Researcher: The target is a STAS domain-containing protein from Pseudomonadota, and the binder is a 76-residue minibinder.

Target sequence: MSIPGLHLTQIGSGDFLLEPSRSLNICDQDQLIERIATRLQQARASRLYYDLAEQAIIDPVYYAWLNALARTTGAINVRMVCVHMQPTAAFALAQFTHEIPAFETALDISGWQRTEQ

Starting binder: NDEREKNEKYIRELRKEKEEIKSKEKDSKKAKKAKRFINFQIFLFEVLVKDFELDDETAEKVKKLFIKKLKKFLDN

A model of the two together, with the target as the first chain:
């Protein structure tokens, strides 16, 4: 079952890739998070890679969404790792963040796997 | 080249600051949070320089902003 506005694909044992589209509606966060978490629990996921490749800008509302998702996935023992962040998004985050994100970060999926110690 | 070396030097300074937190801050919770904050700053900087399109003026503004935010975080 697909969730509107994103693709959730198994890419390894317990590893999932979430690819949001531009049409992903984050206004009803609780329902969206519940659908994602249910799929991850049913699959016994341990890691969720959130693909930021198409997010040229991350504003405070989107940042809050990422943190809300990460807090929920963390509560079900799924580590959320944001990957493929664009330089423009990183510049925006550098300017307005002053606290630690709830999600982990890596340049790409392979880089996170090597540096997880 | 010169820009690559300057960026690598900045990352090394952030990592050095992270290691110094262990010796300066004995409260393990505050030290853990500070190290995670520096790791996030290292990540953001690496993303910014990854494609080598960042001009010198913007790079310096980002570096100064990171230093200011780290000092504010450590002072709390």
């Amino acid at each position: 079952m697909s969730i509107p506005g994103l693709h959730l694909t198994q890419i390894g044992s317990g590893d999932f890739l979430l690819e949001p589209s531009r049409s992903l509606n984050i206004c009803d966060q609780d329902q969206l998070i519940e659908r994602i978490a249910t799929r991850l629990q049913q699959a016994r996921a341990s890691r969720l890679y959130y693909d930021l490749a198409e997010q040229a800008i991350i504003d405070p509302v989107y940042y809050a969404w990422l943190n809300a998702l990460a807090r929920t996935t963390g509560a079900i023992n799924v580590r959320m790792v944001c990957v493929h962040m664009q330089p423009t998004a990183a510049f925006a985050l550098a300017q307005f963040t002053h606290e630690i994100p709830a999600f982990e970060t890596a340049l790409d999926i392979s880089g996170w796997q090597r540096t997880e110690q | 080249n010169d820009e690559r070396e300057k960026n690598e030097k900045y990352i090394r300074e952030l990592r050095k600051e992270k290691e110094e937190i262990k010796s300066k801050e004995k409260d393990s919770k505050k030290a853990k949070k500070a190290k995670r904050f520096i790791n996030f700053q290292i990540f953001l900087f690496e993303v910014l320089v990854k494609d080598f399109e960042l001009d010198d003026e913007t790079a310096e503004k980002v570096k100064k902003l990171f230093i200011k935010k780290l000092k504010k975080f450590l002072d709390n």

Where do they meet?

Modeller: On a largely nonpolar patch of helix and loop. The binder's second helix lies across target residues including Met85, Pro87, Ala90, Ile100 and Thr105, while its third reaches the target's Phe91 to Thr97. Every structure and binding outcome here comes from computation, not measurement.

Researcher: Would Phe43Val with Phe52Gly in the binder help or hurt the interaction?

Modeller: They are predicted to help, and both carry forward. In the second helix, Val43 keeps the target's Thr105 and Ala106 but gives up Met85 and Leu107. Binder Arg36 shifts from target Ile100 to Ala102, Phe103 and Glu104, so a smaller residue at 43 may let the helix settle differently. Loop position 52 has no lasting contact either way, but the two effects cannot be separated.

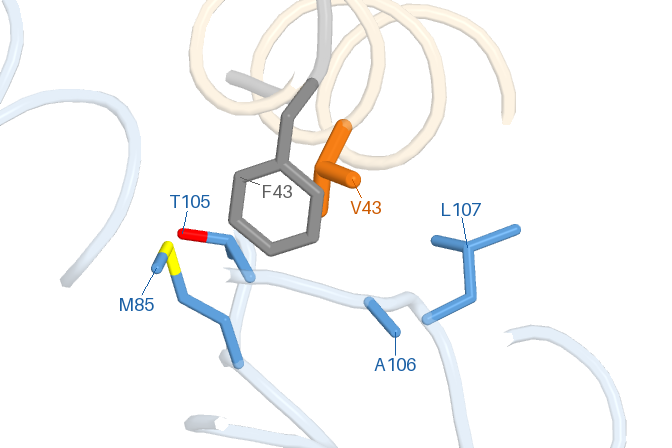
Phe43Val, with the old side chain gray, the new one orange, and target Met85, Thr105, Ala106 and Leu107 blue. Only one of the repeated predictions is pictured each time, with dashes for its possible hydrogen bonds; the description keeps to bonds found in a majority of the models.

Researcher: Does Val43Leu with Leu48Tyr reduce binding?

Modeller: Yes, predicted binding falls sharply. In the best design so far, Val43 rests on target Thr105 and Ala106, and Leu48 on target Ala90 and Phe91. With both enlarged, the binder cannot be placed reliably. Crowding is plausible at either position.

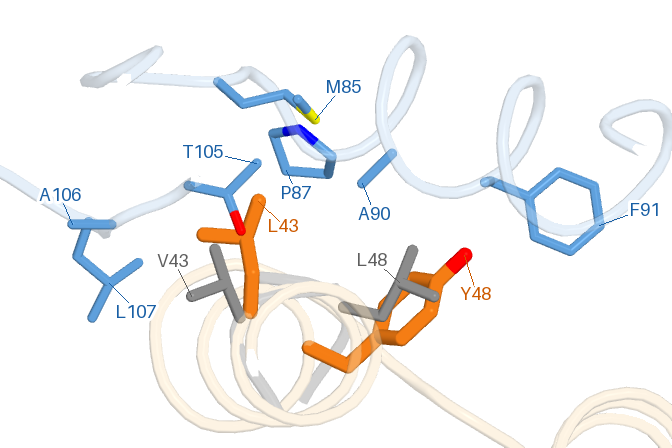
Val43Leu and Leu48Tyr, with target Ala90, Phe91, Thr105 and Ala106.

Researcher: Could Phe66Tyr boost binding?

Modeller: No, predicted binding stays level, so Phe66 remains. This third-helix ring trades contact with target Ala94 for packing and a hydrogen bond with target His98, apparently an even exchange.

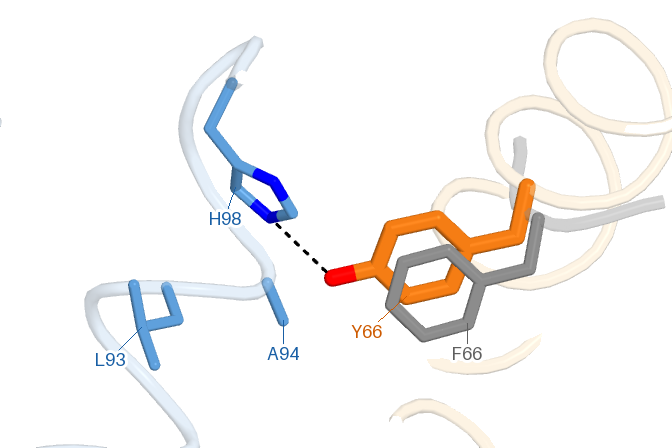
Phe66Tyr, with target Leu93, Ala94 and His98.

Researcher: Is complex formation favoured or disfavoured by Leu65His?

Modeller: Favoured, in the prediction, and His65 is kept. The third-helix leucine only grazes target Ala94, whereas histidine lies against target Thr97. A polar ring may suit this more polar edge of the patch.

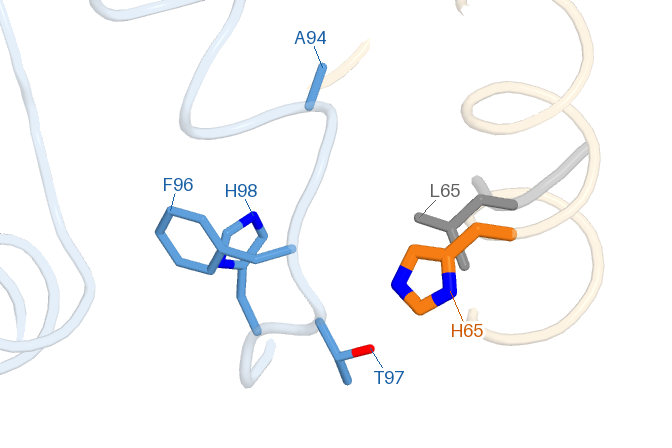
Leu65His, with target Ala94, Phe96, Thr97 and His98.

Researcher: Does Arg36Met reduce the binder's affinity?

Modeller: Yes, computed affinity drops greatly. From the second helix, arginine hydrogen-bonds to the backbone of target Pro101 and lies along Ala102, Phe103 and Glu104. Methionine preserves the packing but cannot donate that bond, which suggests packing alone is insufficient.

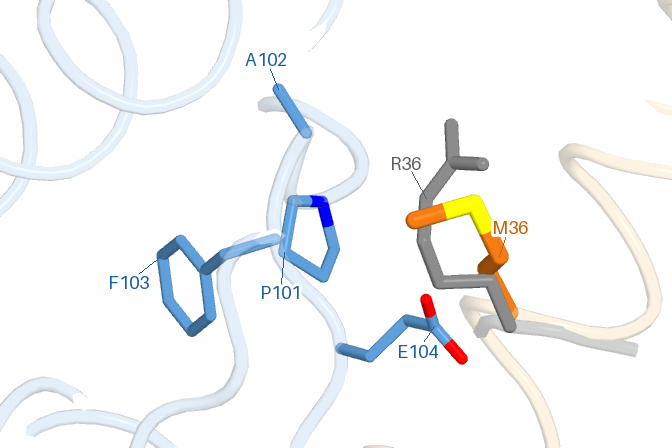
Arg36Met, with target Pro101 through Glu104.

Researcher: How would Val43Gln change engagement with the target?

Modeller: It greatly weakens predicted engagement. Valine's fit against target Thr105 and Ala106 gives way to an uncertain binding arrangement. A longer, polar side chain may be hard to accommodate there.

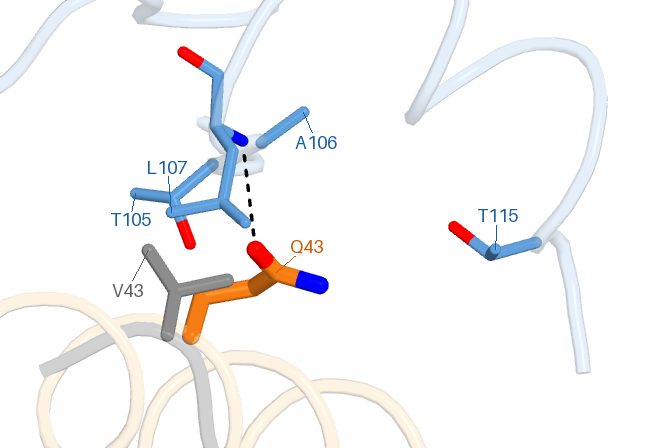
Val43Gln, with target Thr105, Ala106, Leu107 and Thr115.

Researcher: Would Phe37Met with Val43Thr help or hurt?

Modeller: They are expected to hurt. Threonine retains valine's packing and adds a hydrogen bond to target Thr105. At 37, also in the second helix, methionine keeps target Ile100 but loses Pro101, and binder Lys69 loses its bond to the target's His98 backbone. New polar contacts, including a salt bridge from binder Lys18 to target Glu116, apparently do not compensate, though neither replacement can be blamed alone.

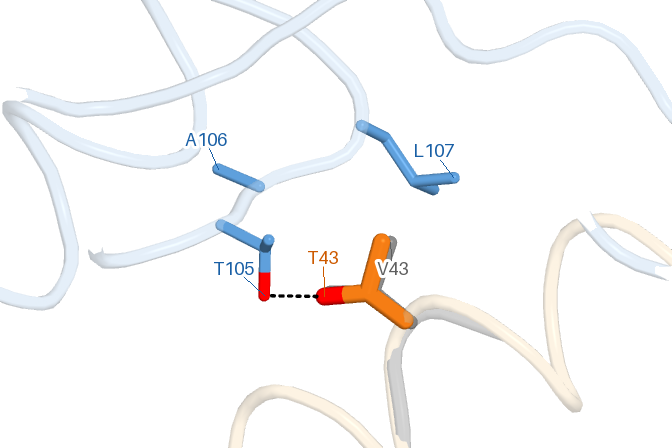
Val43Thr, with target Thr105, Ala106 and Leu107.

Researcher: Does Arg36Lys reduce binding?

Modeller: Yes, modelled binding is much weaker. Lysine keeps the positive charge but bonds to the backbone of target Ala102 instead of Pro101, and no longer meets Phe103. Arginine's reach and broad guanidinium group seem to matter beyond its charge.

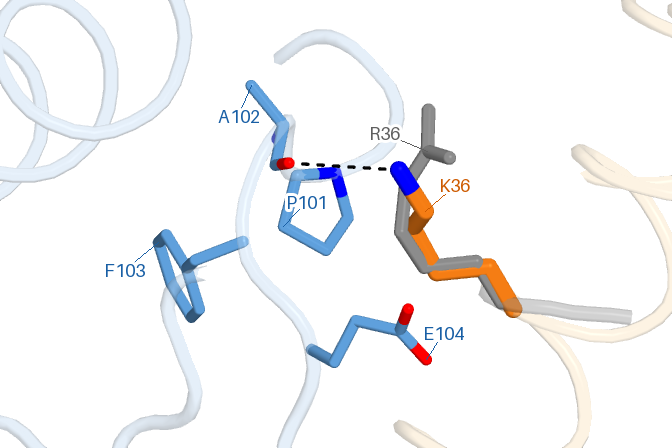
Arg36Lys, with target Pro101 through Glu104.

Researcher: Could Arg36Phe boost binding?

Modeller: No, it is predicted to reduce binding severely, leaving no dependable placement of the binder. The rigid ring cannot supply arginine's hydrogen bond to target Pro101, which may be part of the cause.

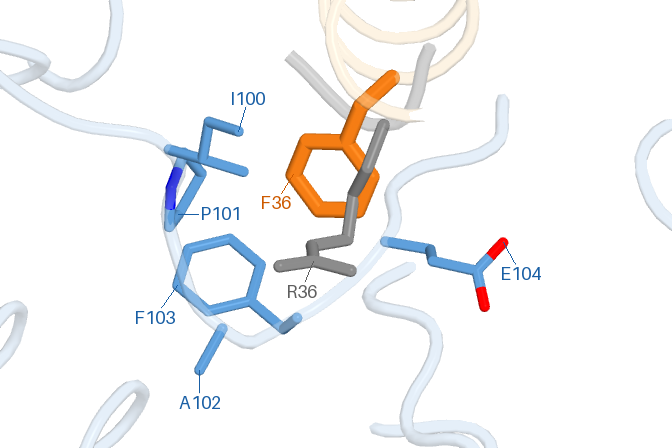
Arg36Phe, with target Ile100 through Glu104.

Researcher: Is complex formation favoured or disfavoured by Lys18Leu?

Modeller: Favoured, as computed, and Leu18 joins the best design so far. Neither residue at this first-helix position holds a contact with the target. Elsewhere, binder His65 gains a hydrogen bond to the backbone of target Ala94, while binder Thr58, Val62 and Lys69 lose contacts. Leucine might stabilise the binder's helices, but the contacts do not clearly explain the gain.

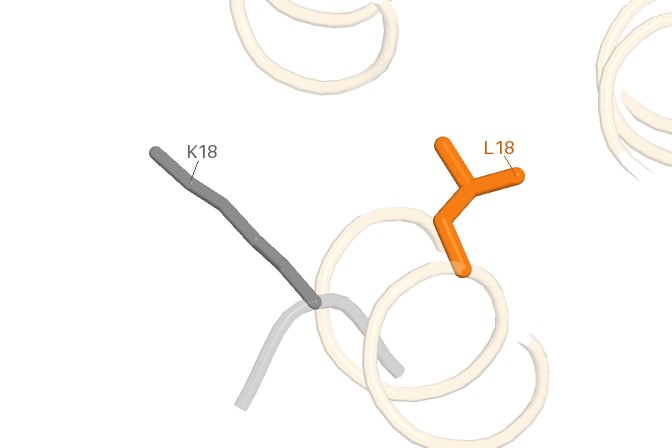
Lys18Leu, with the old binder laid onto the new pose and no target residue near enough to draw.

Researcher: With Leu18 in place, does Arg36Lys reduce affinity?

Modeller: Yes, predicted affinity again falls steeply. Lysine merely brushes target Ile100, losing arginine's bond to Pro101 and its packing along Ala102 to Glu104. Binder Phe37 also leaves target Pro101. Charge alone again looks inadequate.

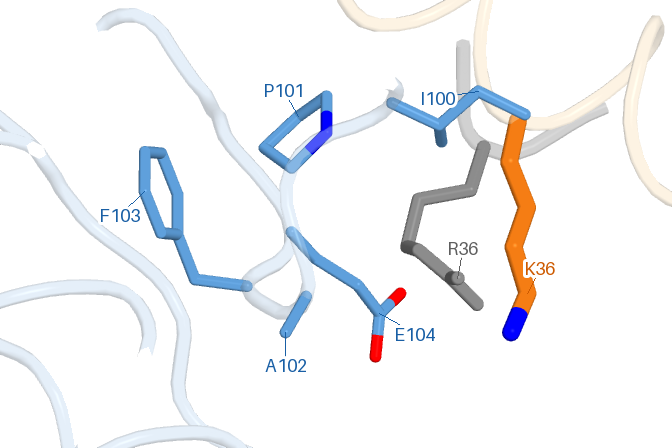
Arg36Lys, with target Ile100 through Glu104.

Researcher: How would Lys33Glu with Asp75Ala change engagement?

Modeller: They weaken modelled engagement substantially. Second-helix Lys33 leans on target Ile100, which glutamate scarcely reaches, and binder His65 loses its bond to target Ala94. Position 75, in the third helix, has no stable contact in either form. Lysine's longer hydrocarbon stem may suit isoleucine better, but either replacement could be responsible.

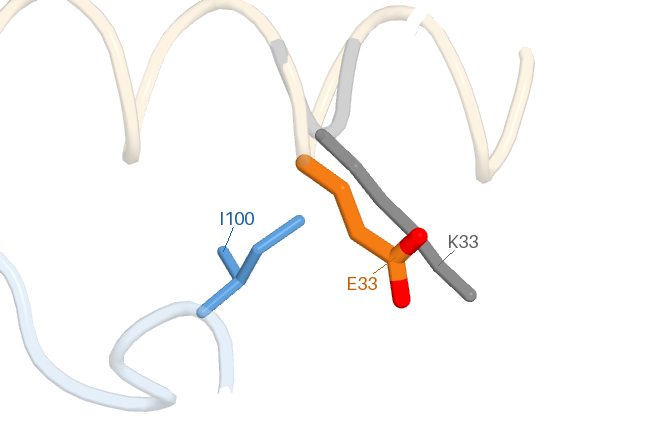
Lys33Glu, with target Ile100.

Researcher: Would Asp27Asn with Val62Ile help or hurt?

Modeller: Hurt, according to the prediction. Loop position 27 stays off the interface. In the third helix, Ile62 reaches target Ala94 where valine has no steady hold, but binder His65 loses its bond to that same alanine. That may be a poor trade, although an effect of Asn27 cannot be excluded.

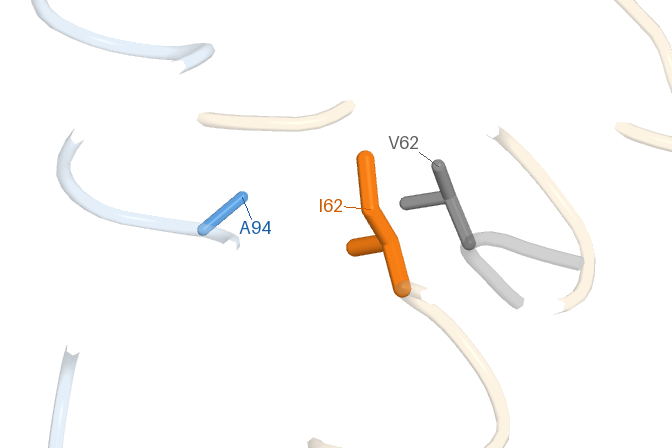
Val62Ile, with target Ala94.

Researcher: Does Asp55Thr reduce binding?

Modeller: Yes, computed binding declines. This binder loop position has no persistent target contact before or after, so the contacts offer no explanation.

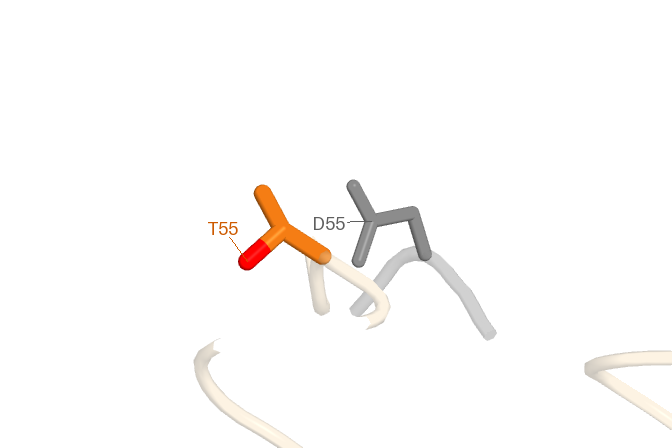
Asp55Thr, with no target residue near enough to draw.

Researcher: Could Glu46Asp with Leu48Asn boost binding?

Modeller: No, a large reduction is predicted. Both sit in the second helix. Asp46 still meets target Leu107, while Asn48 keeps target Phe91 but exchanges Ala90 for Pro87. Binder Val47 also loses target Ala90, and binder His65 and Phe66 lose target Ala94. An amide probably suits this nonpolar patch poorly, though its effect is not isolated.

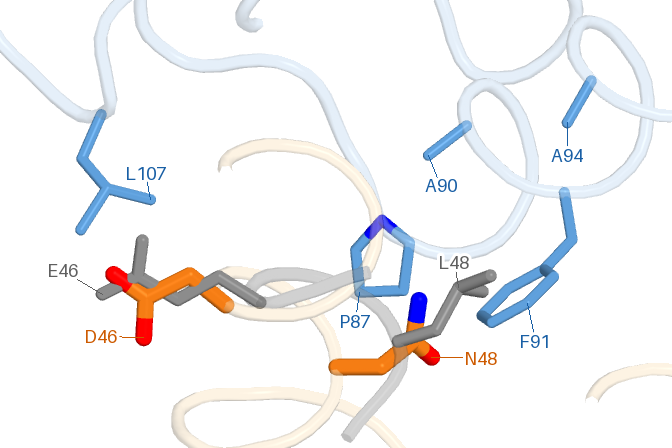
Leu48Asn and Glu46Asp, with target Pro87, Ala90, Phe91, Ala94 and Leu107.

Researcher: Is complex formation favoured or disfavoured by Arg36Lys with Phe37Tyr?

Modeller: Strongly disfavoured, as modelled. Lysine bonds to the backbone of target Ala102 in place of Pro101, and tyrosine keeps target Ile100 but also loses Pro101. Since Arg36Lys is so costly alone, this says little about tyrosine.

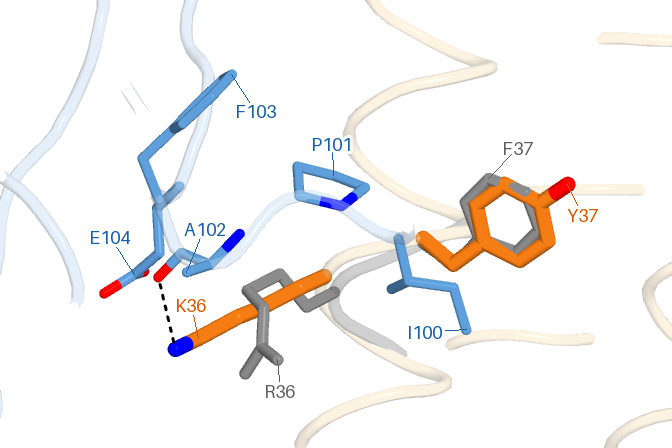
Arg36Lys and Phe37Tyr, with target Ile100 through Glu104.

Researcher: Does His65Arg with Phe66Leu reduce affinity?

Modeller: Yes, expected affinity is far lower. Histidine's backbone bond and phenylalanine's packing at target Ala94 both disappear. Arg65 only skims target Ala94 and Gln95, and Leu66 finds no lasting partner. The third helix seems to loosen its hold, through either replacement or both.

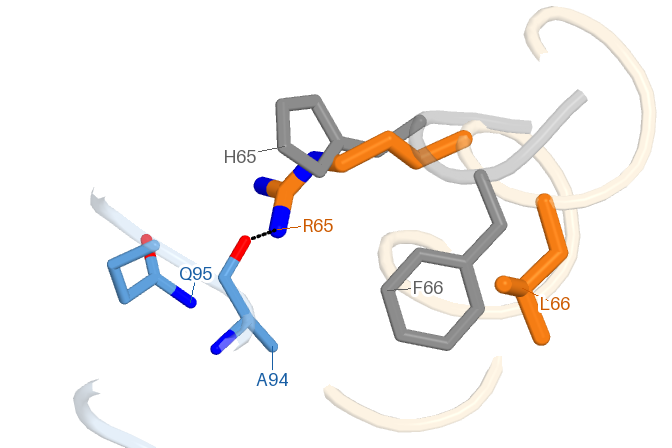
His65Arg and Phe66Leu, with target Ala94 and Gln95.

Researcher: How would Phe40Leu change engagement?

Modeller: It leaves predicted engagement about the same, and Phe40 stays. In the middle of the second helix, leucine retains target Leu93, Pro101 and Thr105 while losing Phe103, so an aromatic ring seems optional. Binder His65 and Phe66 lose target Ala94 as binder Val62 gains it, suggesting that the His65 bond is not indispensable.

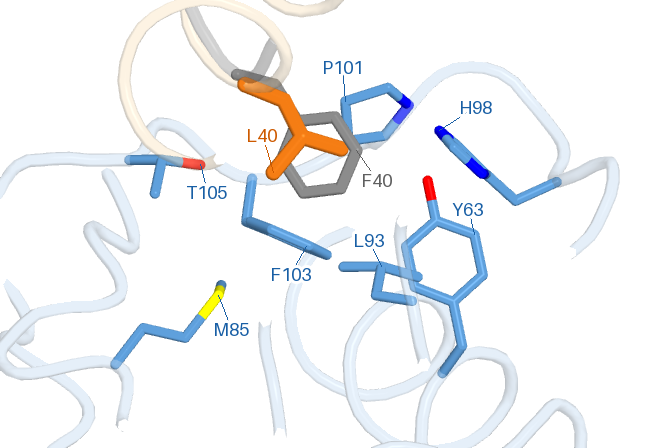
Phe40Leu, with target Leu93, Pro101, Phe103 and Thr105.

Researcher: Would Thr58Glu help or hurt?

Modeller: It is predicted to hurt badly. Neither side chain at this third-helix position holds on to the target, and binder Leu54 even gains contact with target Phe91. A charge near that ring might be unfavourable, but the contacts leave the loss unexplained.

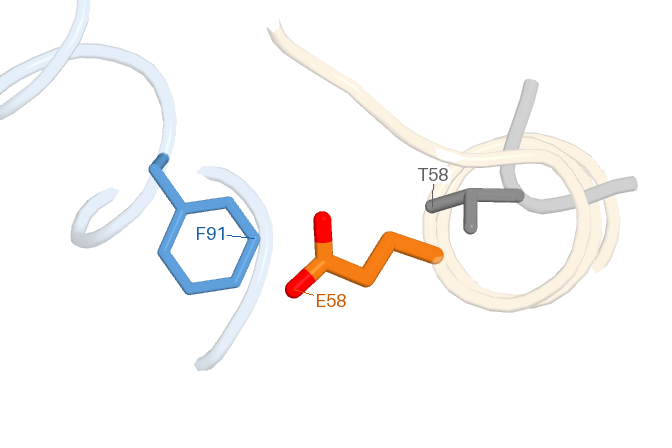
Thr58Glu, with target Phe91.

Researcher: Which design is best overall?

Modeller: The one carrying Lys18Leu, Phe43Val, Phe52Gly and Leu65His. Its predicted binding is far better than the starting binder's, and its interface is modelled with confidence.

Final binder: NDEREKNEKYIRELRKELEEIKSKEKDSKKAKKAKRFINFQIVLFEVLVKDGELDDETAEKVKKHFIKKLKKFLDN

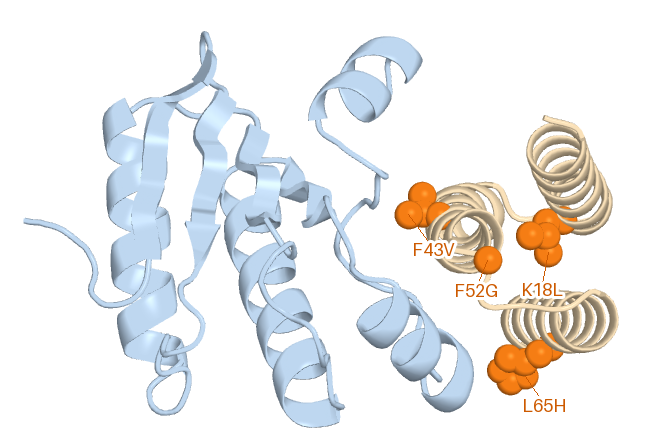
The whole final complex, with the target pale blue, the binder pale orange and the side chains that differ from the start as orange spheres.

Researcher: What does this target want from a binder?

Modeller: The predictions favour a mostly nonpolar helical face with hydrogen bonds to the target's backbone around it. The clearest preference is for binder Arg36, bonding to target Pro101 and lying along the following loop. Methionine, lysine and phenylalanine all fare much worse there.

Along the second helix, they favour phenylalanine or leucine at 40 and a compact nonpolar valine at 43, against target Thr105 and Ala106. The best design also sets Lys33 and Phe37 against target Ile100, and Leu44, Val47 and Leu48 over the patch around target Ala90. On the third helix, histidine is preferred to leucine at 65, and either phenylalanine or tyrosine serves at 66.

The predictions argue against glutamine at 43, threonine at 55 and glutamate at 58. Less certainly, because they come in pairs, they also discourage glutamate at 33, asparagine or tyrosine at 48, and Arg65 with Leu66. Positions outside the contact surface count too, as the predicted preference for binder Leu18 over lysine shows.